Mutating an antibody Fv against a Rhizobium DUF982 domain-containing protein

The target, a DUF982 domain-containing protein from Rhizobium: MIRPPRHPTTIPSALSEIRIIFEEACERRGIVQTSSTADELAKPMLDGYASGLRDRQAFYVLADIYP

The starting Fv, its heavy (H:) and light (L:) chains each numbered sequentially: VH: QVQLQESGPGLVKPSETLSLTCTVSGGSSSISNHNWGWIRQPPGKGLEWIGSILPGGVTNYNPSLKSRVTISVDTSKNQFSLKMNSMTAADTAVYYCARVGYHVSSFTDEGITSMFDYWGQGTLVTVSS VL: QSALTQPPSVSGAPGQRVAISCTGSSANIGAGGYVHWYQQLPRTAPKLLIYGDDERPSGVPDRFSGSQSGTSASLVITGLQPEDEADYFCQSLDSSLDALVFGTGTKVTVL

Modelled complex:
Amino acid sequence: MIRPPRHPTTIPSALSEIRIIFEEACERRGIVQTSSTADELAKPMLDGYASGLRDRQAFYVLADIYP
Amino acid sequence: QVQLQESGPGLVKPSETLSLTCTVSGGSSSISNHNWGWIRQPPGKGLEWIGSILPGGVTNYNPSLKSRVTISVDTSKNQFSLKMNSMTAADTAVYYCARVGYHVSSFTDEGITSMFDYWGQGTLVTVSS
Amino acid sequence: QSALTQPPSVSGAPGQRVAISCTGSSANIGAGGYVHWYQQLPRTAPKLLIYGDDERPSGVPDRFSGSQSGTSASLVITGLQPEDEADYFCQSLDSSLDALVFGTGTKVTVL
């Protein structure tokens, strides 16, 4: 279930696109999304987003760093 | 607790390259498991984020400086570095290294924003002939 | 021209309340970007004071508080002490610049 953003927007957020990359990486790598391994995968991606990183290729790299 | 220490030359000539190193020590911090950033403060005023380096060598630079900046990490020395090309008088500032953090770890919180929770003491870099 | 604007200075007597505004825009605070605050004592590095708009790190007295509304944020110091004399900076993420941005800074003077 997707919550609305803190501020109403009329476009998909950049974080939603990064979430999709995360979910696809979990599926591709056989990682259960509620697992501690998934949390370790999510953290560098969220950290990048929080610093203003928006380059999609960078997020694919981040999604492959942790097991 | 985590300690950060900047090192490098205090004087740089115009058009030359600044090279600074931050040594990370103390605590349980491994440089490869955290995000690290460079911030500068020109004399008399505010702070400017230069860029950050994330695990796996992923860099994120302030677009206003991106063409001149390279941040790198040396895990064997527990150090990360800043190179900034084509220095001018406008680049005179105190340069800080810092650990980057954030307060929320959820893909549903679009407002998440990195913070800087540990800072080095800063090093003054003067660009002068 | 700064993405986050602060008054250059505020002052108060010991025991008084001072407030420091951080005026942003729809590209940063108004887009939902959380606000962090730093205290920079004279001749020292900045220190994280408030994060996530209103959270205090361990060791920061509860006389420091933060808030956010609309496109702006505010840092309030109650019970002003002489050791609070410092520069204070807000910080957020600007979505038009794709950059972490700091406020212009406010010098707090204790009279």
């Amino acid at each position: 279930m997707i919550r609305p953003p803190r501020h109403p927007t009329t476009i998909p957020s950049a974080l939603s696109e990064i979430r999709i990359i995360f979910e696809e990486a979990c599926e591709r790598r056989g990682i259960v999304q509620t697992s501690s391994t998934a949390d370790e995968l999510a953290k560098p991606m969220l950290d990048g987003y929080a610093s203003g990183l928006r380059d999609r290729q960078a997020f694919y790299v981040l999604a492959d760093i942790y097991p | 607790q985590v300690q950060l220490q900047e090192s490098g030359p205090g004087l740089v000539k115009p058009s030359e390259t600044l090279s600074l190193t931050c040594t990370v020590s103390g605590g349980s911090s491994s440089i490869s498991n955290h995000n690290w950033g460079w911030i500068r403060q020109p004399p008399g005023k505010g702070l400017e984020w230069i860029g950050s380096i994330l695990p796996g060598g992923v860099t994120n630079y302030n677009p206003s400086l991106k063409s001149r900046v390279t941040i790198s990490v040396d895990t064997s020395k527990n150090q990360f570095s800043l190179k900034m090309n084509s220095m001018t008088a406008a680049d005179t500032a105190v340069y800080y290294c810092a650990r980057v953090g954030y307060h929320v770890s959820s893909f549903t919180d679009e407002g998440i924003t990195s913070m800087f929770d540990y800072w080095g003491q800063g090093t003054l870099v003067t660009v002068s002939s | 021209q700064s993405a986050l604007t602060q008054p250059p200075s505020v002052s108060g007597a010991p025991g008084q309340r001072v407030a420091i505004s951080c005026t942003g825009s729809s590209a940063n605070i108004g887009a939902g970007g959380y606000v962090h605050w730093y205290q920079q004592l004279p001749r020292t590095a900045p220190k994280l004071l408030i994060y996530g708009d209103d959270e205090r790190p361990s060791g920061v007295p509860d006389r420091f508080s933060g808030s956010q509304s609309g496109t702006s944020a505010s840092l309030v110091i109650t019970g002003l002490q002489p050791e609070d004399e410092a520069d204070y900076f807000c910080q957020s993420l600007d979505s038009s610049l794709d950059a972490l941005v700091f406020g212009t800074g406010t010098k707090v003077t204790v009279l």

Every structure and change in binding here comes from prediction, not measurement.

1. Will H:Leu54 to Val, H:Ile112 to Glu, H:Ser114 to Pro and L:Leu93 to Asp let the antibody engage the target more strongly? On the target, H:Leu54 contacts Asp47 and Leu62, H:Ile112 covers Leu46, Tyr49 and Ala50, H:Ser114 hydrogen-bonds to Ala50 and Ser51, and L:Leu93 touches Gly52. Result: No, predicted binding is far weaker. No reliable pose emerges. Burying a charge or losing a backbone NH to proline could be responsible.

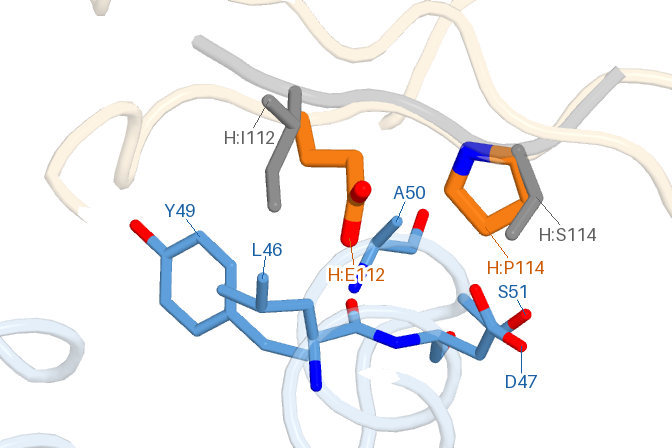
H:Ile112 to Glu and H:Ser114 to Pro, overlaid on the earlier pose, with old side chains gray, new ones orange, and target Leu46, Tyr49, Ala50 and Ser51 blue. The close-ups each come from a single predicted structure, whose polar contacts are dashed; the discussion ignores those that don't recur across predictions.

2. Suppose we could order H:Leu54 to His with H:Tyr102 to Leu: would it bind better or worse than the start? Both old residues contact target Asp47, with H:Leu54 also reaching Leu62 and H:Tyr102 reaching Ala50. Result: Better; predicted binding improves, and this becomes the baseline. H:Leu102 rests against target Leu46 and Asp47, while H:His54 only grazes the surface. Pairing leucine with leucine may help, though neither mutation is tested alone.

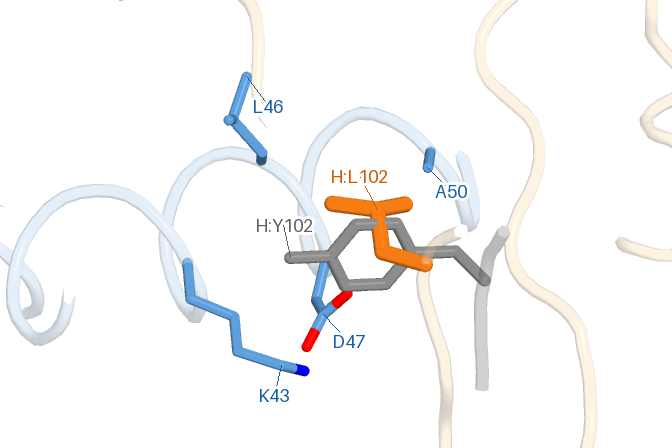
H:Tyr102 to Leu, beside target Lys43, Leu46, Asp47 and Ala50.

3. Do H:Ser106 to Trp and L:Asp53 to Lys leave affinity intact? The serine brushes target Leu15 and Leu46, and the aspartate forms salt bridges with target Arg3 and Arg6. Result: No, predicted affinity drops sharply. H:Trp106 reaches target Pro5 and Leu46, but the bridges vanish, the pose shifts, and H:Phe107 loses target Ile18, Arg19 and Phe22. Charge repulsion and crowding are both plausible causes.

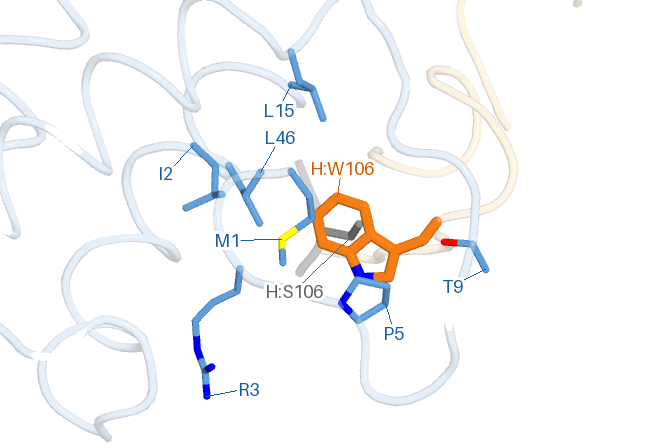
H:Ser106 to Trp, with the old binder overlaid on the new pose, near target Pro5, Leu15 and Leu46.

4. Stronger, weaker or unchanged: where does H:Ser114 to Gly with L:Asp98 to Tyr belong? The serine hydrogen-bonds to target Asp47, Ala50 and Ser51, and the aspartate skims target Ser51 and Gly52. Result: Essentially no predicted change, so the baseline stays. H:Gly114 keeps the backbone hydrogen bond to target Ala50, and L:Tyr98 leans on target Arg54. The serine hydroxyl seems dispensable, unless the tyrosine compensates.

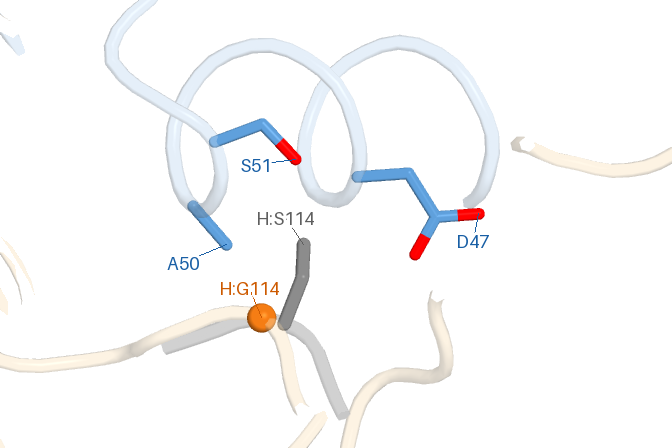
H:Ser114 to Gly, beside target Asp47, Ala50 and Ser51.

5. Will H:Pro55 to Asn, H:Gly57 to Arg, H:Phe107 to Trp and L:Gly32 to Trp strengthen binding? The first two positions make no lasting contact. H:Phe107 sits among target Ile18, Arg19, Phe22, Ala42 and Leu46, and the L:Gly32 backbone hydrogen-bonds to target Arg6. Result: Yes, predicted binding is stronger, and all four are carried forward. H:Arg57 hydrogen-bonds to the backbone of target Val61 and pairs with Asp64. H:Trp107 adds target Leu15, L:Trp32 adds target Arg3 and Pro4, and H:Asn55 grazes target Pro44. Fuller hydrophobic packing and the new salt bridge may both contribute.

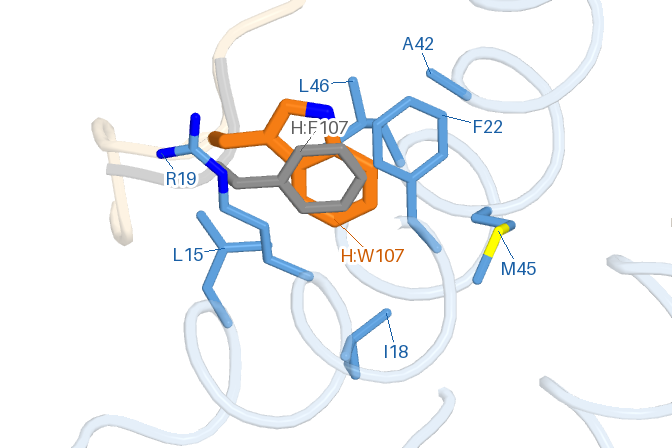
H:Phe107 to Trp, among target Leu15, Ile18, Arg19, Phe22, Ala42 and Leu46.

6. Would a mutant with H:Ile112 to Gly and H:Ser114 to Ala bind better or worse than the baseline? The isoleucine covers target Leu46, Tyr49 and Ala50, and the serine hydrogen-bonds to target Ala50 and Ser51. Result: Worse; computed binding drops steeply. H:Ala114 keeps the backbone bond, but H:Gly112 hardly reaches the target, and H:Glu110 loses its bonds to target Ser13 and Tyr49. Glycine probably removes hydrophobic packing and loosens this loop, CDR-H3.

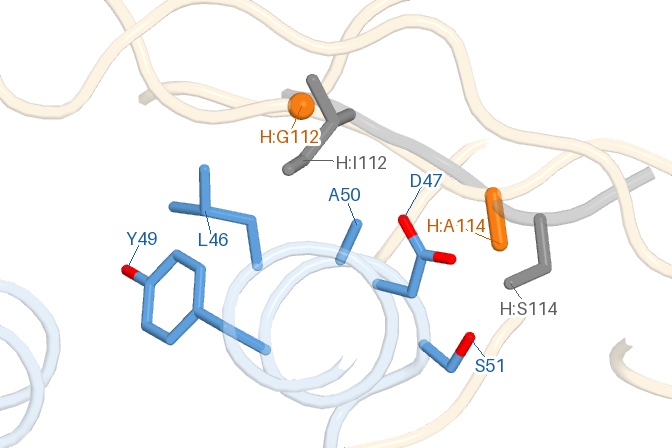
H:Ile112 to Gly and H:Ser114 to Ala, beside target Leu46, Tyr49, Ala50 and Ser51.

7. Does affinity survive H:Asn55 to Gly, H:Trp107 to Phe, H:Glu110 to Phe and L:Trp32 to Gly? On the target, H:Asn55 brushes Pro44, H:Trp107 fills the patch around Phe22, H:Glu110 hydrogen-bonds to His7, Ser13 and Tyr49, and L:Trp32 contacts Arg3, Pro4 and Arg6. Result: No, predicted affinity falls a long way. H:Phe110 lies against target Pro5, His7 and Leu15 without hydrogen bonds, H:Phe107 misses Leu15, and L:Gly32 holds only target Arg6. Lost polar bonds and reduced packing may add up.

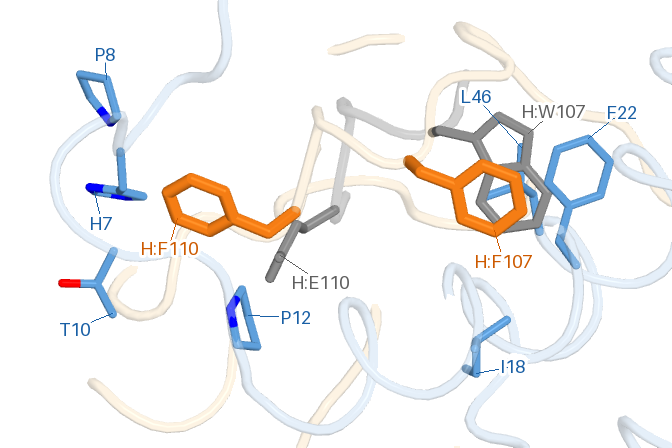
H:Trp107 to Phe and H:Glu110 to Phe, near target His7, Ile18, Phe22 and Leu46.

8. Which bin takes L:Trp32 to Phe with L:Tyr34 to Asn: stronger, weaker or no change? Both old residues contact target Arg3, and the tryptophan also meets Pro4 and Arg6. Result: A much weaker binder, by prediction. Without a dependable pose, we can only suspect that the target's N-terminal stretch loses aromatic surface to rest on.

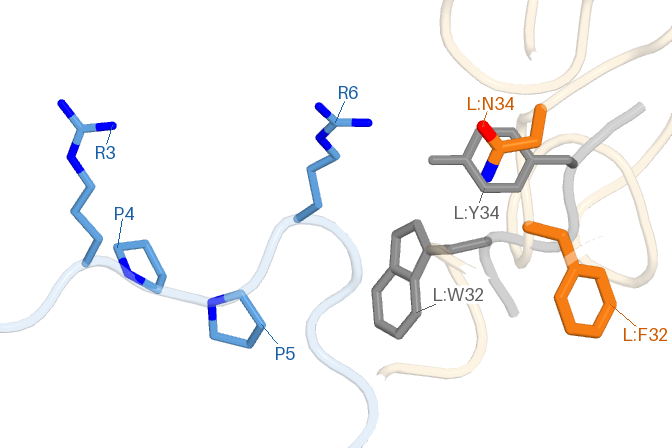
L:Trp32 to Phe and L:Tyr34 to Asn, beside target Arg3, Pro4, Pro5 and Arg6.

9. Will H:Asn60 to Ser and L:Tyr34 to Glu tighten the complex? The asparagine hydrogen-bonds to the backbone of target Ser51 and touches Leu53, while the tyrosine supports target Arg3. Result: No, modelled binding is far weaker. H:Ser60 keeps the packing but seems too short for the hydrogen bond. L:Glu34 finds no stable partner, and L:Asp53 loses its bridge to target Arg3. An acid near an arginine does not guarantee a salt bridge.

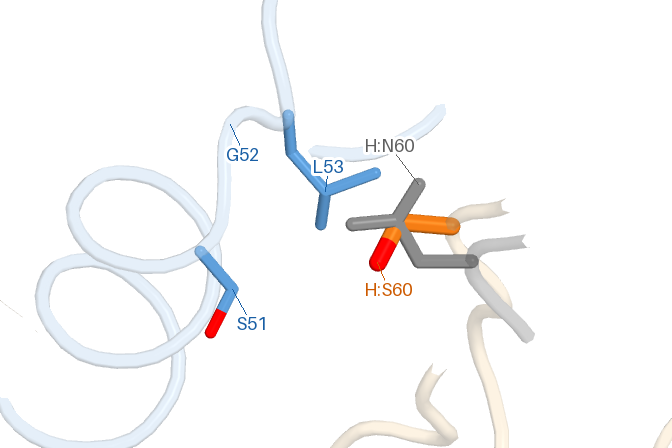
H:Asn60 to Ser, beside target Ser51, Gly52 and Leu53.

10. If we ordered H:Thr59 to Ile, H:Ser106 to Leu, L:Trp32 to Leu and L:Asp53 to Ser together, would binding be better or worse? The heavy-chain pair only skim the target. L:Trp32 contacts target Arg3, Pro4 and Arg6, and L:Asp53 pairs with Arg3. Result: Much worse, in the prediction. H:Leu106 meets target Leu46 and H:Ile59 stays marginal, but L:Leu32 disengages and L:Ser53 cannot form a salt bridge. A looser hold on the target's arginines is the likely cost.

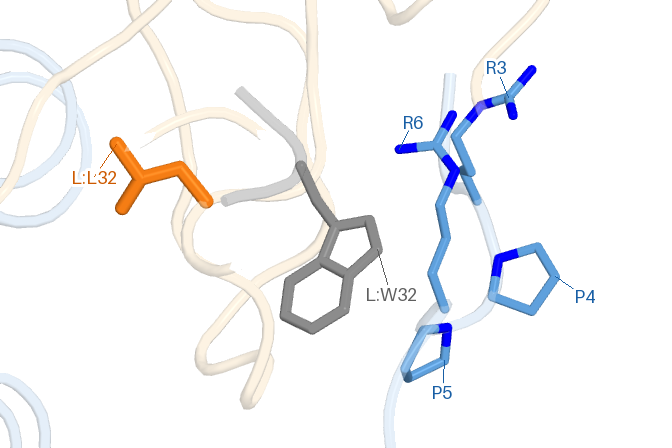
L:Trp32 to Leu, beside target Arg3, Pro4, Pro5 and Arg6.

11. Do H:Gly111 to Glu and H:Ser114 to Thr preserve affinity? The glycine has no persistent contact, while the serine lies against target Ala50 and Ser51, hydrogen-bonding to both. Result: No, predicted affinity plunges. The pose is too uncertain for contacts to explain this. Perhaps the loop needs glycine's flexibility, or threonine's extra methyl crowds the target helix.

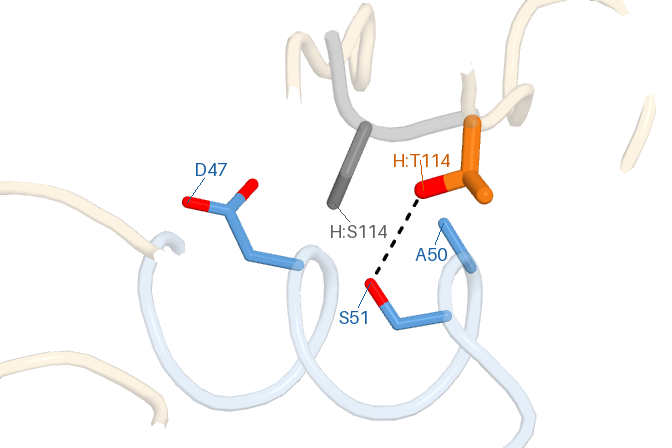
H:Ser114 to Thr, beside target Asp47, Ala50 and Ser51.

12. How would you sort H:Thr59 to Tyr with L:Ile29 to Glu: stronger, weaker or unchanged? The threonine grazes target Leu53, and the isoleucine makes no regular contact. Result: A stronger predicted binder, and the new baseline. Neither new side chain gains a contact, so direct interactions do not explain it. Elsewhere, L:Asp98 now touches target Gly52 and forms a salt bridge with Arg54, while L:Trp32 slips off target Arg6. The effect may be indirect.

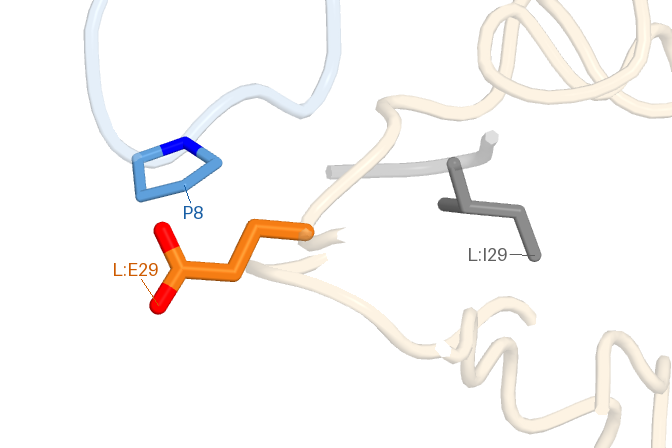
L:Ile29 to Glu, with the old binder overlaid on the new pose, near target Pro8.

13. Will H:Arg57 to Ile and H:Leu102 to Val give a firmer hold? The arginine bonds to target Val61 and Asp64, and the leucine contacts target Leu46 and Asp47. Result: No, a far weaker one is predicted. H:Ile57 only rests on target Leu62, and H:Val102 trades target Leu46 for Ala50. Losing arginine's salt bridge and hydrogen bond probably matters, since isoleucine's side chain can make neither.

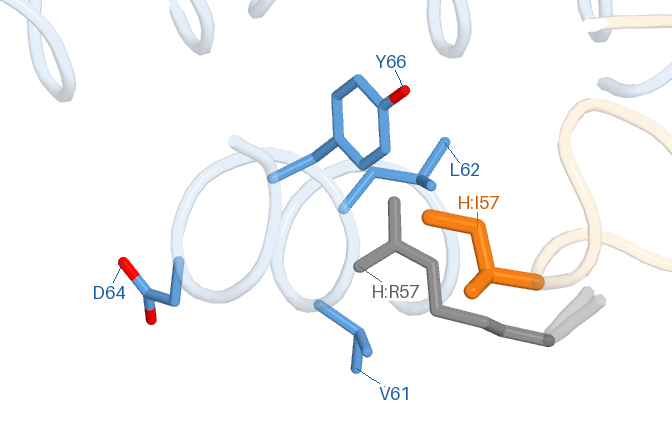
H:Arg57 to Ile, beside target Val61, Leu62, Asp64 and Tyr66.

14. Does a mutant with H:Ser114 to Tyr, L:Tyr34 to Val, L:Val35 to Thr and L:Ser95 to Pro bind better or worse? H:Ser114 bonds to target Ala50 and Ser51, L:Tyr34 touches target Arg3, and the others lack stable contacts. Result: Worse; expected binding drops greatly. H:Tyr114 hydrogen-bonds to target Asp47 and L:Pro95 meets target Arg3, while L:Val34 and L:Thr35 are unengaged. The pose shifts, and H:Arg57 loses its bonds. Tyrosine may be too bulky for this close approach.

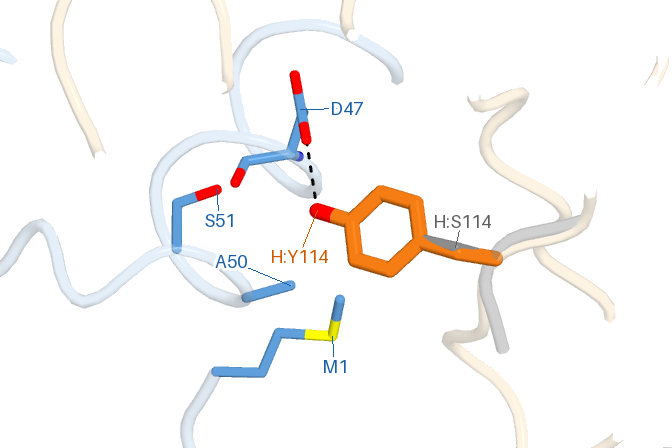
H:Ser114 to Tyr, with the old binder overlaid on the new pose, near target Asp47, Ala50 and Ser51.

15. Is affinity intact after H:His54 to Ser, H:Asn55 to Gln, H:Trp107 to Phe and L:Trp32 to Gly? In this baseline, only H:Trp107 among them is firmly engaged, around target Leu15, Phe22 and Leu46. Result: No, computed affinity is far lower, and no trustworthy pose is found. Mutant 7 removes the same tryptophans, which suggests that at least one matters.

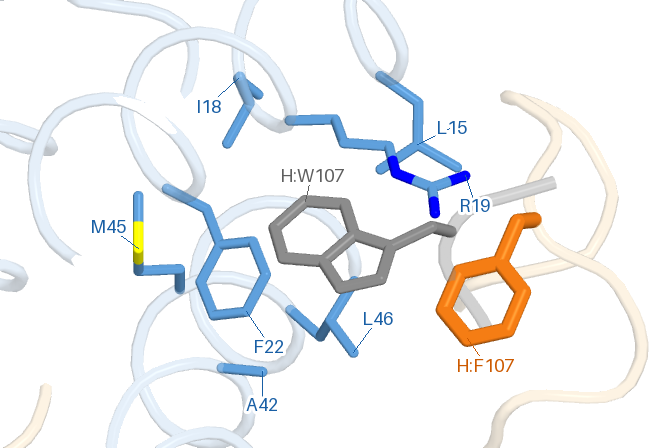
H:Trp107 to Phe, overlaid on the earlier pose, among target Leu15, Ile18, Phe22 and Leu46.

16. Stronger, weaker or no change for H:Leu102 to Val with H:Ser114 to Ala? The leucine touches target Leu46 and Asp47, and the serine bonds to target Ala50 and Ser51. Result: A weaker predicted binder. H:Val102 again exchanges target Leu46 for Ala50, and H:Ala114 touches Ala50 without hydrogen bonds; either could contribute. Mutant 13 shares the valine and falls further, which points to the value of H:Arg57.

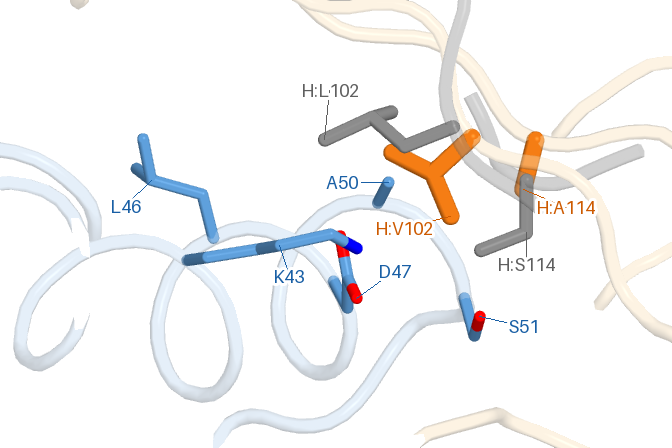
H:Leu102 to Val and H:Ser114 to Ala, beside target Leu46, Asp47, Ala50 and Ser51.

17. Will L:Trp32 to Tyr and L:Gly33 to Asn engage the target more strongly? Neither old residue holds a consistent contact in this baseline. Result: No, predicted binding is about as strong, and the baseline stays. L:Tyr32 lies against target Arg3 and Arg6, L:Asn33 remains unengaged, and H:Arg57 loses its hydrogen bond to target Val61. Gains and losses may cancel.

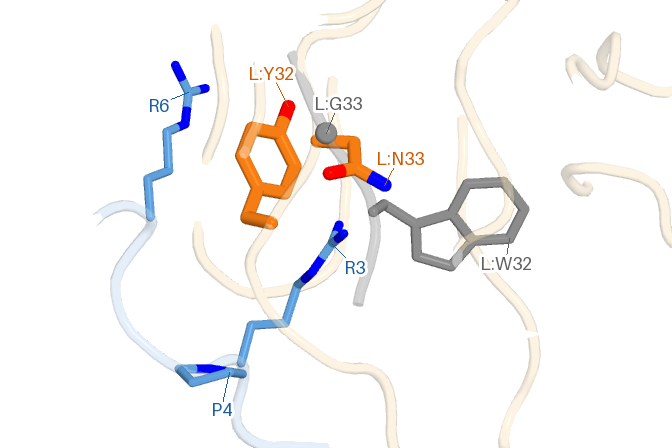
L:Trp32 to Tyr and L:Gly33 to Asn, beside target Arg3, Pro4 and Arg6.

The best design combines mutants 2, 5 and 12, has a confidently modelled interface, and is predicted to bind far better than the start: VH: QVQLQESGPGLVKPSETLSLTCTVSGGSSSISNHNWGWIRQPPGKGLEWIGSIHNGRVYNYNPSLKSRVTISVDTSKNQFSLKMNSMTAADTAVYYCARVGLHVSSWTDEGITSMFDYWGQGTLVTVSS VL: QSALTQPPSVSGAPGQRVAISCTGSSANEGAWGYVHWYQQLPRTAPKLLIYGDDERPSGVPDRFSGSQSGTSASLVITGLQPEDEADYFCQSLDSSLDALVFGTGTKVTVL

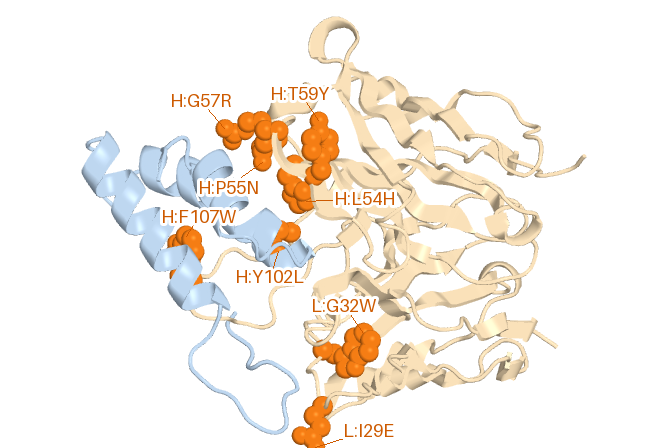
The final complex, with the target pale blue, the binder pale orange, and side chains that differ from the start as orange spheres.

What does this target want? Every mutant combines mutations, so single-position preferences are inferences. The predictions favor a hydrophobic CDR-H3 face on the target's helices: H:Trp107 in the patch around Leu15, Ile18 and Phe22, with H:Leu102 and H:Ile112 around Leu46. They also favor a small residue at H:114 whose backbone bonds to target Ala50. Serine serves and glycine appears tolerated, although both alanine-containing mutants lose ground.

Around that core, they favor matched polar partners: H:Asn35 with target Asp47, H:Asn60 with the target Ser51 backbone, H:Glu110 with target Ser13, H:Arg57 with target Asp64, and L:Asp98 with target Arg54. Near target Arg3, they favor acidic L:Asp53, aromatic L:Tyr34, and tryptophan or tyrosine at L:32.

They argue against proline, branching or bulk at H:114, charge or glycine at H:112, replacing L:Asp53 or L:Tyr34, and trading the polar bonds of H:Arg57 or H:Glu110 for hydrophobic contact alone.